Researcher: The surface this nanobody covers is a patch of helices, strand and loops on a DUF6538 domain-containing protein from Desulfovibrionaceae. Numbering runs sequentially along each chain.

Target: MPRIARSPNHLYLKGTTYYFRHVVPSALRHSLGRSEIRMSLRTGYLAEARPKARILASCVKQVLTCQFTRSSV

Starting binder: QVQLQESGGGLVQPGGSLRLSCAASGDIDSINLMGWYRQAPGHQRELVAVKFSDDTTYYTESVKGRFTISRDNARKMVYLQMNSLKPEDTAVYYCNALSVRASRGSVVLEDYWGQGTQVTVSS

Structure prediction before any mutation:
Amino acid sequence: MPRIARSPNHLYLKGTTYYFRHVVPSALRHSLGRSEIRMSLRTGYLAEARPKARILASCVKQVLTCQFTRSSV
Amino acid sequence: QVQLQESGGGLVQPGGSLRLSCAASGDIDSINLMGWYRQAPGHQRELVAVKFSDDTTYYTESVKGRFTISRDNARKMVYLQMNSLKPEDTAVYYCNALSVRASRGSVVLEDYWGQGTQVTVSS
């Protein structure tokens, strides 16, 4: 668990750039071949990175749980 | 803005193969994931496969081992190789791209869809 109360587990700094991280549930790790999904958020500013990570985490969770139904645009 | 164009759909016999292609154009450097969804008549659109920008792939259970998603990063194309096709794979297949982008003072989710390509598997 993170040492900071209520800190999100989806964000980390690599050099000067924030990255998104999402832990892959243990049941899916063999299938996906990874324990985490990691993607650059292309920003060094926490004020941008935090909301990007929150939105992306919601989208990734929906994909990984197959509870996602998307209508055409 | 991004535009998506699918190709490669068609009619195929059970056990056959098809390869679907999706080309993305426009401002494509911010795309976080690309993938394929399908919709059969009378059914909700469902996820088939997705490729994240870190190259992680995810497949719905019914297609694992038969379908393979791949990506040409230089050309911003994604492919779906569909092998061992079954009648239940019959559907319109849609390419999707999703981007989380900063705009002034806020963050916007951009969700792009192609027009769809028909895949029909019948004897």

Modeller: The structures are computed, and each effect comes from comparing predicted interfaces, so nothing here is measured.

Researcher: The first trial changes the binder's CDR2 with D54G and T56S. Does it hold the target any differently?

Modeller: Yes, it is predicted to lose much of its hold. Binder D54 forms a salt bridge with target R34 and hydrogen bonds to the R38 backbone, while binder T56 hydrogen bonds to R34 and touches L32 and I37. The variant has no reliable pose, and neither change can be blamed alone. The starting design remains the running best.

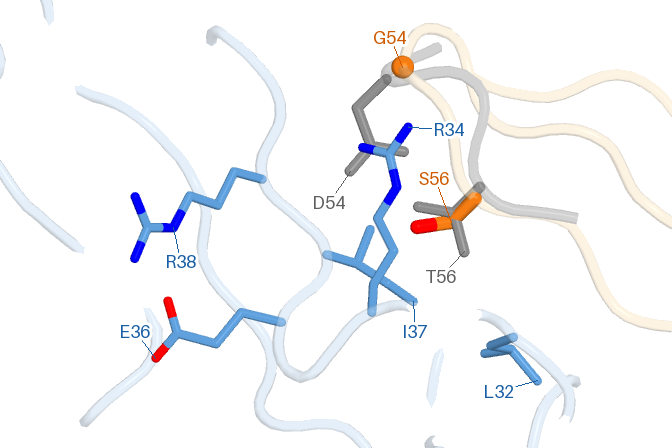
D54G and T56S overlaid on the earlier pose near target R34, I37 and R38, with old side chains gray, new ones orange and target residues blue. In every panel, a dashed line is a polar contact in that particular model; the text follows the consensus of the predictions, so the two can differ.

Researcher: Is T56R deleterious?

Modeller: Yes, it is predicted to be, so it is dropped. No dependable pose emerges, but a long, positive arginine plausibly fits poorly where threonine nestles against the target's positive R34.

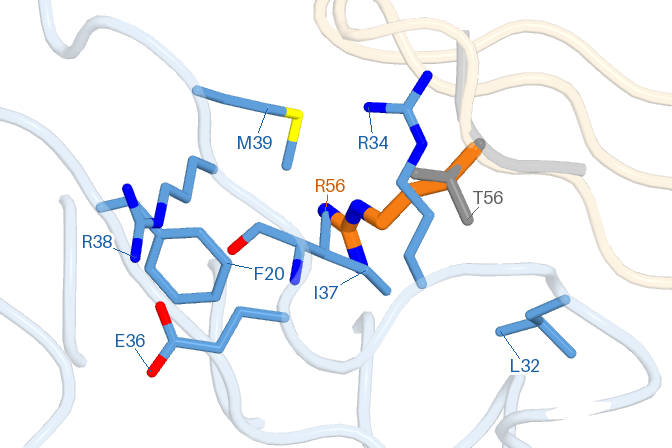
T56R overlaid on the earlier pose near target L32, R34 and I37.

Researcher: How would you classify D111V, in CDR3?

Modeller: As strongly affinity-reducing in the prediction, and it is discarded. Binder D111 makes a salt bridge with target R70, which valine cannot do. That loss may be why the variant's placement is uncertain.

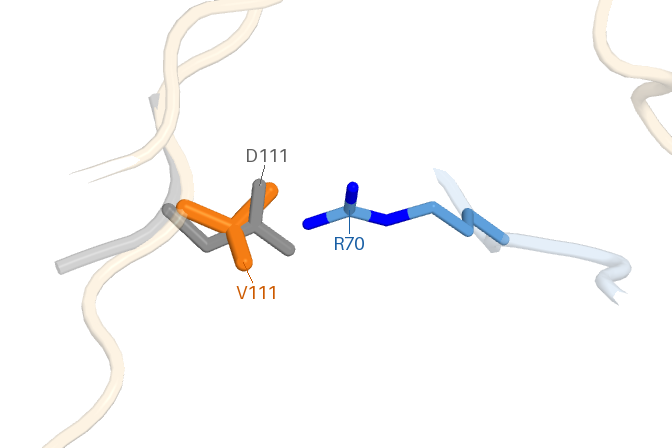
D111V overlaid on the earlier pose beside target R70.

Researcher: Does the binder bind better with S53F, in CDR2?

Modeller: No, predicted binding is far worse, so serine stays. It rests against target M39 on the strand. The variant finds no convincing pose, perhaps because a phenyl ring needs more room than this spot offers.

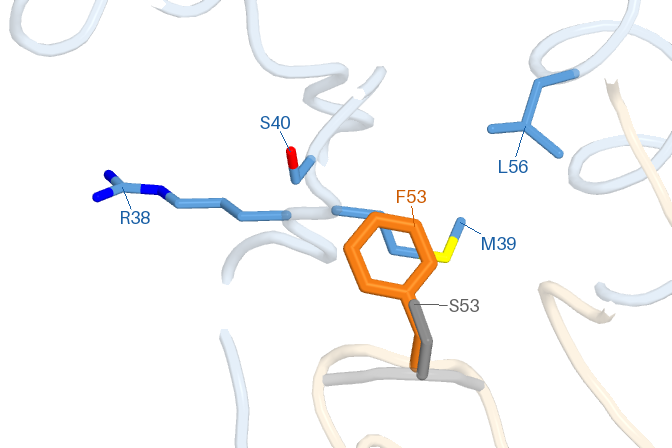
S53F overlaid on the earlier pose near target R38, M39 and S40.

Researcher: Is A102Q, in CDR3, an upgrade or a downgrade?

Modeller: A large predicted upgrade, and it becomes the running best. Alanine and glutamine both lie against target E48, on a helix. A longer polar side chain may suit that charged neighbour, but the unchanged contact does not explain so large a gain.

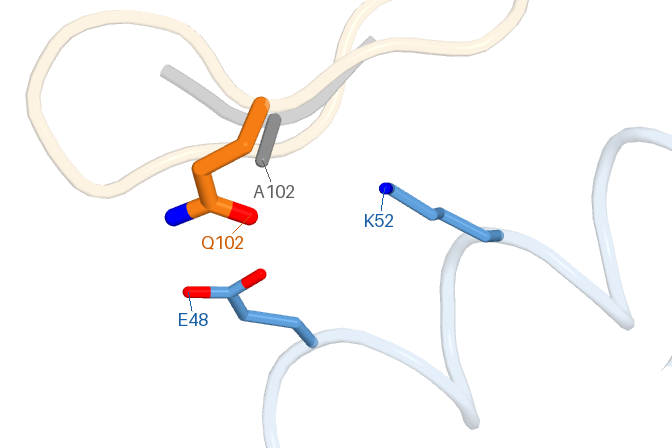
A102Q beside target E48 and K52.

Researcher: Does D54S favour binding or disfavour it?

Modeller: It heavily disfavours modelled binding and is rejected. Serine keeps none of the aspartate's contacts with target R34 and R38. Binder D55 takes over the salt bridge to R34, but binder T56 loses its hydrogen bond there, and F52 and S53 leave target M39. A neighbouring charge seems a poor substitute.

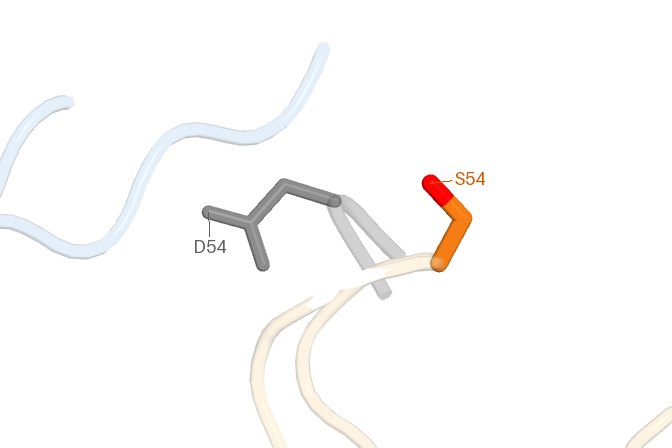
D54S with the old binder overlaid on the new pose, where no target residue is near enough to be drawn.

Researcher: If we swap in N32T in CDR1 and N96H in CDR3, does the hold change?

Modeller: Yes, the predicted hold is far weaker, and neither change is kept. Binder N32 lies against target L56, while N96 only grazes target R70. With two changes and no trustworthy pose, the cause is unclear.

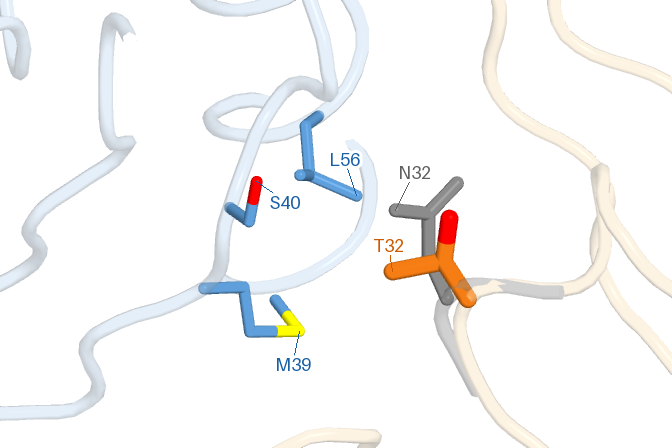
N32T overlaid on the earlier pose near target M39, S40 and L56.

Researcher: Is D54Y deleterious?

Modeller: Yes, severely in the prediction, so aspartate stays. Tyrosine makes no lasting target contact. Again binder D55 pairs with target R34 while binder T56 loses its hydrogen bond. Both a small and a large neutral residue do badly here, which suggests the short acidic side chain is what counts.

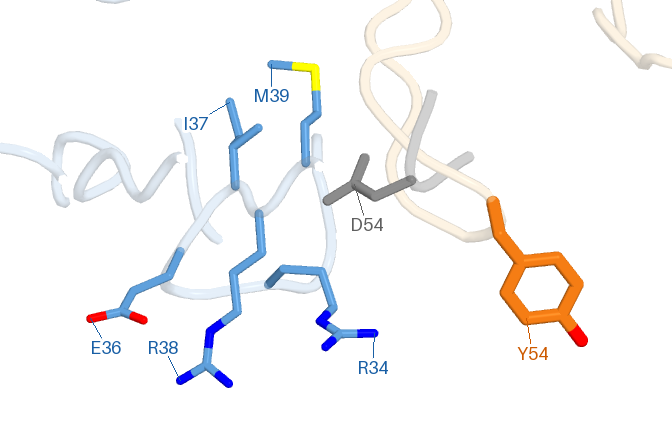
D54Y near target R34, I37, R38 and M39.

Researcher: How would you classify S30D with N32D, both in CDR1?

Modeller: Affinity-enhancing, as modelled, and the pair joins A102Q in the running best. Binder S30 has no stable contact, whereas D30 gains a salt bridge and a backbone hydrogen bond with target R42. Binder D32 keeps the asparagine's contact with target L56 and also pairs with R42. Two acids around this loop arginine probably explain the gain, though their shares cannot be separated.

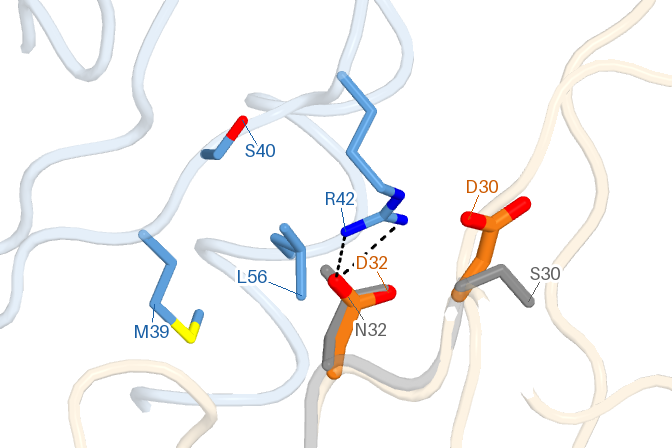
S30D and N32D near target S40, R42 and L56.

Researcher: Does the binder bind better with R101D, in CDR3?

Modeller: No, it is predicted to bind far worse, and arginine stays. Binder R101 only brushes target K52, and an acid might seem a good match for that lysine. Yet the variant has no reliable pose, and so faint a contact does not explain why.

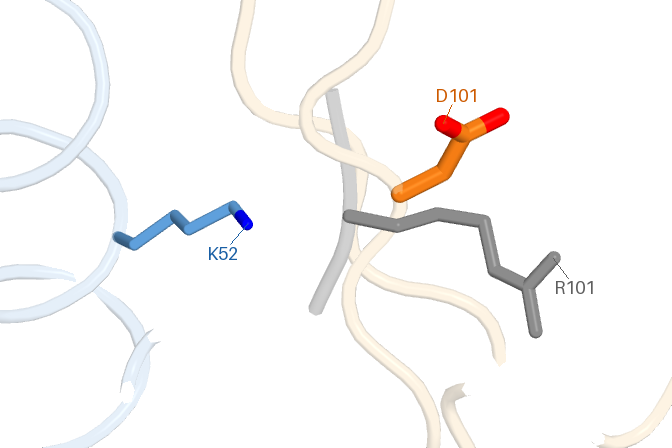
R101D overlaid on the earlier pose beside target K52.

Researcher: Is L98Y, also in CDR3, an upgrade or a downgrade?

Modeller: Neither; it is a predicted sideways move, so leucine is retained. Leucine touches target C59 and R70, and tyrosine keeps only C59. Elsewhere, binder L33 and F52 gain contacts with target V63 and L64, so the shifts may cancel out.

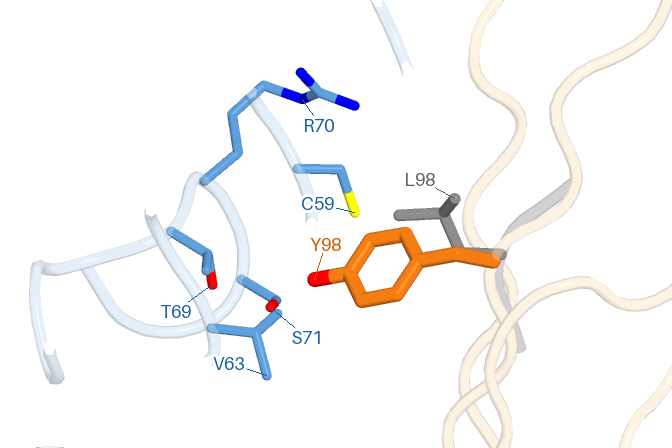
L98Y near target C59, V63 and R70.

Researcher: Do T56S and Q102A together favour binding or disfavour it?

Modeller: They disfavour predicted binding and are not adopted. Without threonine's methyl group, binder S56 still touches target R34 but loses the hydrogen bond and the contact with L32. Binder A102 still meets target E48, though it undoes an earlier gain. Either change could contribute.

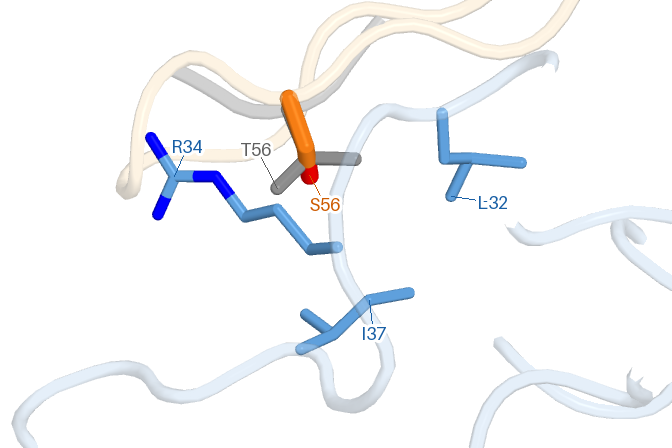
T56S near target L32, R34 and I37.

Researcher: With D32G swapped in, does the binder hold on any differently?

Modeller: Yes, its modelled hold falls sharply, so D32 stays. Glycine has no side chain to pair with target R42 or lean on L56, and it may loosen CDR1. These are inferences, since the variant's pose is uncertain.

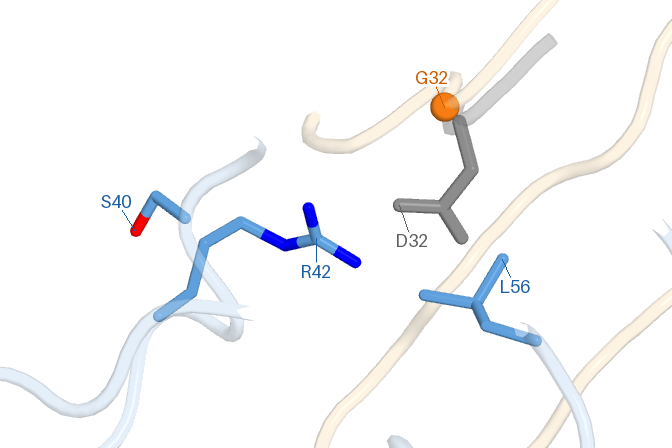
D32G overlaid on the earlier pose near target S40, R42 and L56.

Researcher: Is T56S with Q102V deleterious?

Modeller: Yes, strongly so in the prediction, and the running best stands. Binder S56 again loses target L32 and the hydrogen bond to R34, while binder V102 still touches target E48. The drop exceeds that for T56S with Q102A, so branched, nonpolar valine appears less welcome than alanine beside this glutamate.

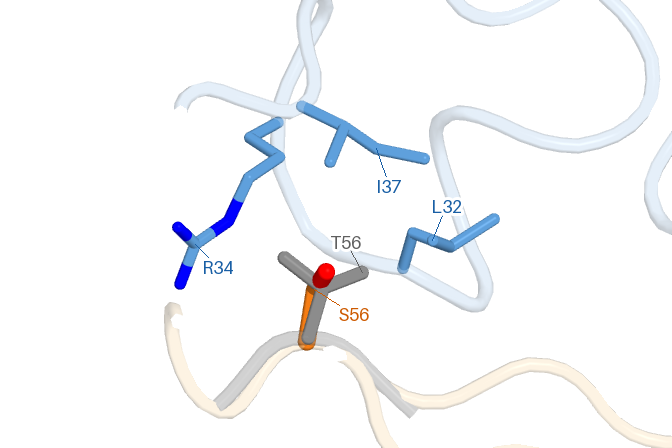
T56S, from the variant carrying Q102V, near target L32, R34 and I37.

Researcher: How would you classify Y58F, in CDR2?

Modeller: As affinity-enhancing in the prediction, making it the running best. Tyrosine sits against target L28, L32, L64 and C66. Phenylalanine trades L32 for V63 and keeps the rest, while binder F52 also gains target V63. Shedding the hydroxyl probably suits this hydrophobic patch.

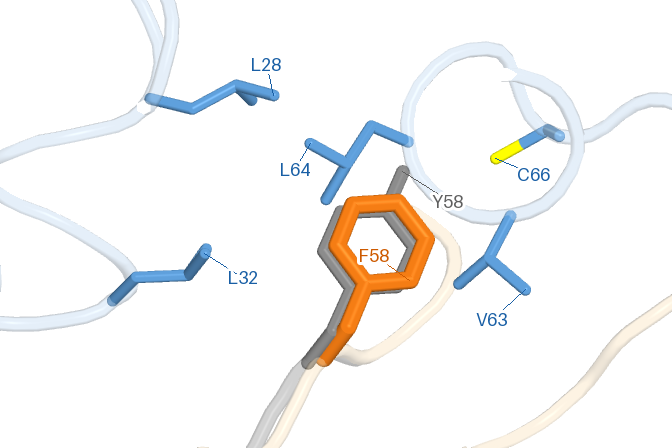
Y58F among target L28, L32, V63, L64 and C66.

Researcher: Does the binder bind better with Q102A and V107A, both in CDR3?

Modeller: No, predicted binding is about the same, and the pair is not carried forward. Binder position 102 still touches target E48, and position 107 still touches P51 and K52. Given the earlier gain from glutamine, V107A may offset its removal, or glutamine may matter less in this design. The contacts do not settle it.

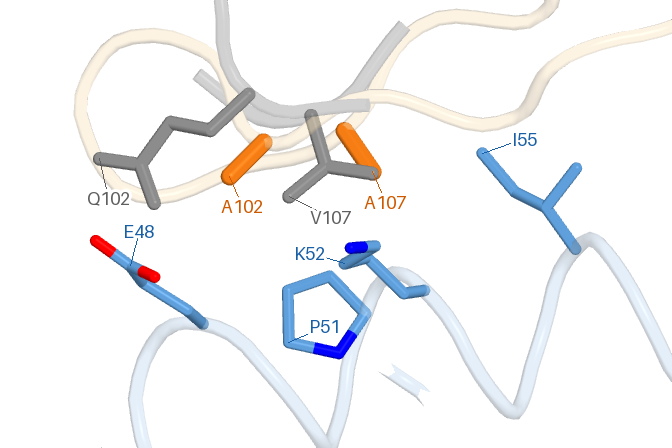
Q102A and V107A near target E48, P51, K52 and I55.

Researcher: Which design is best overall?

Modeller: The one carrying S30D, N32D, Y58F and A102Q. It has a confidently modelled interface and is predicted to bind far better than the start.

Its sequence is: QVQLQESGGGLVQPGGSLRLSCAASGDIDDIDLMGWYRQAPGHQRELVAVKFSDDTTFYTESVKGRFTISRDNARKMVYLQMNSLKPEDTAVYYCNALSVRQSRGSVVLEDYWGQGTQVTVSS

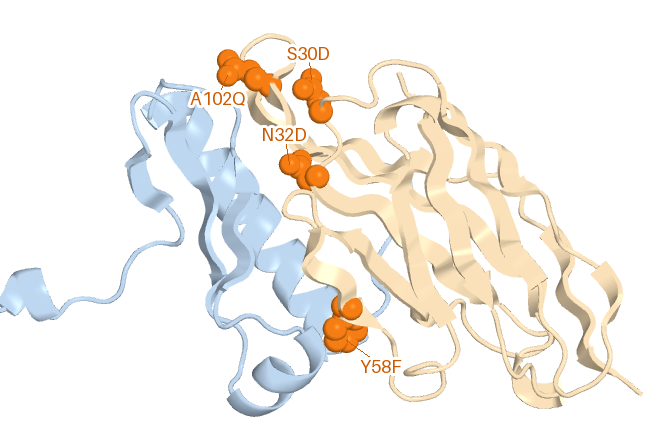
The final complex, with the target pale blue, the binder pale orange and side chains that differ from the start as orange spheres.

Researcher: What does this target want from a binder?

Modeller: The predictions favour acids facing its loop arginines: binder D30 and D32 at target R42, and D54 at R34, supported by T56. They also favour D111 beside target R70, although that pair touches without a salt bridge in the final model.

On the target's hydrophobic surface, they favour binder F58 against L28, V63 and L64. Binder F52 covers target I37, M39 and V60, while L98, V100 and L109 line the helix around I55, L56 and C59. Glutamine at binder position 102 is favoured near target E48, though its benefit may depend on context.

The predictions argue against neutral replacements for binder D54 or D111, glycine at 32, a bulky ring at 53, arginine at 56 and reversing the charge at 101.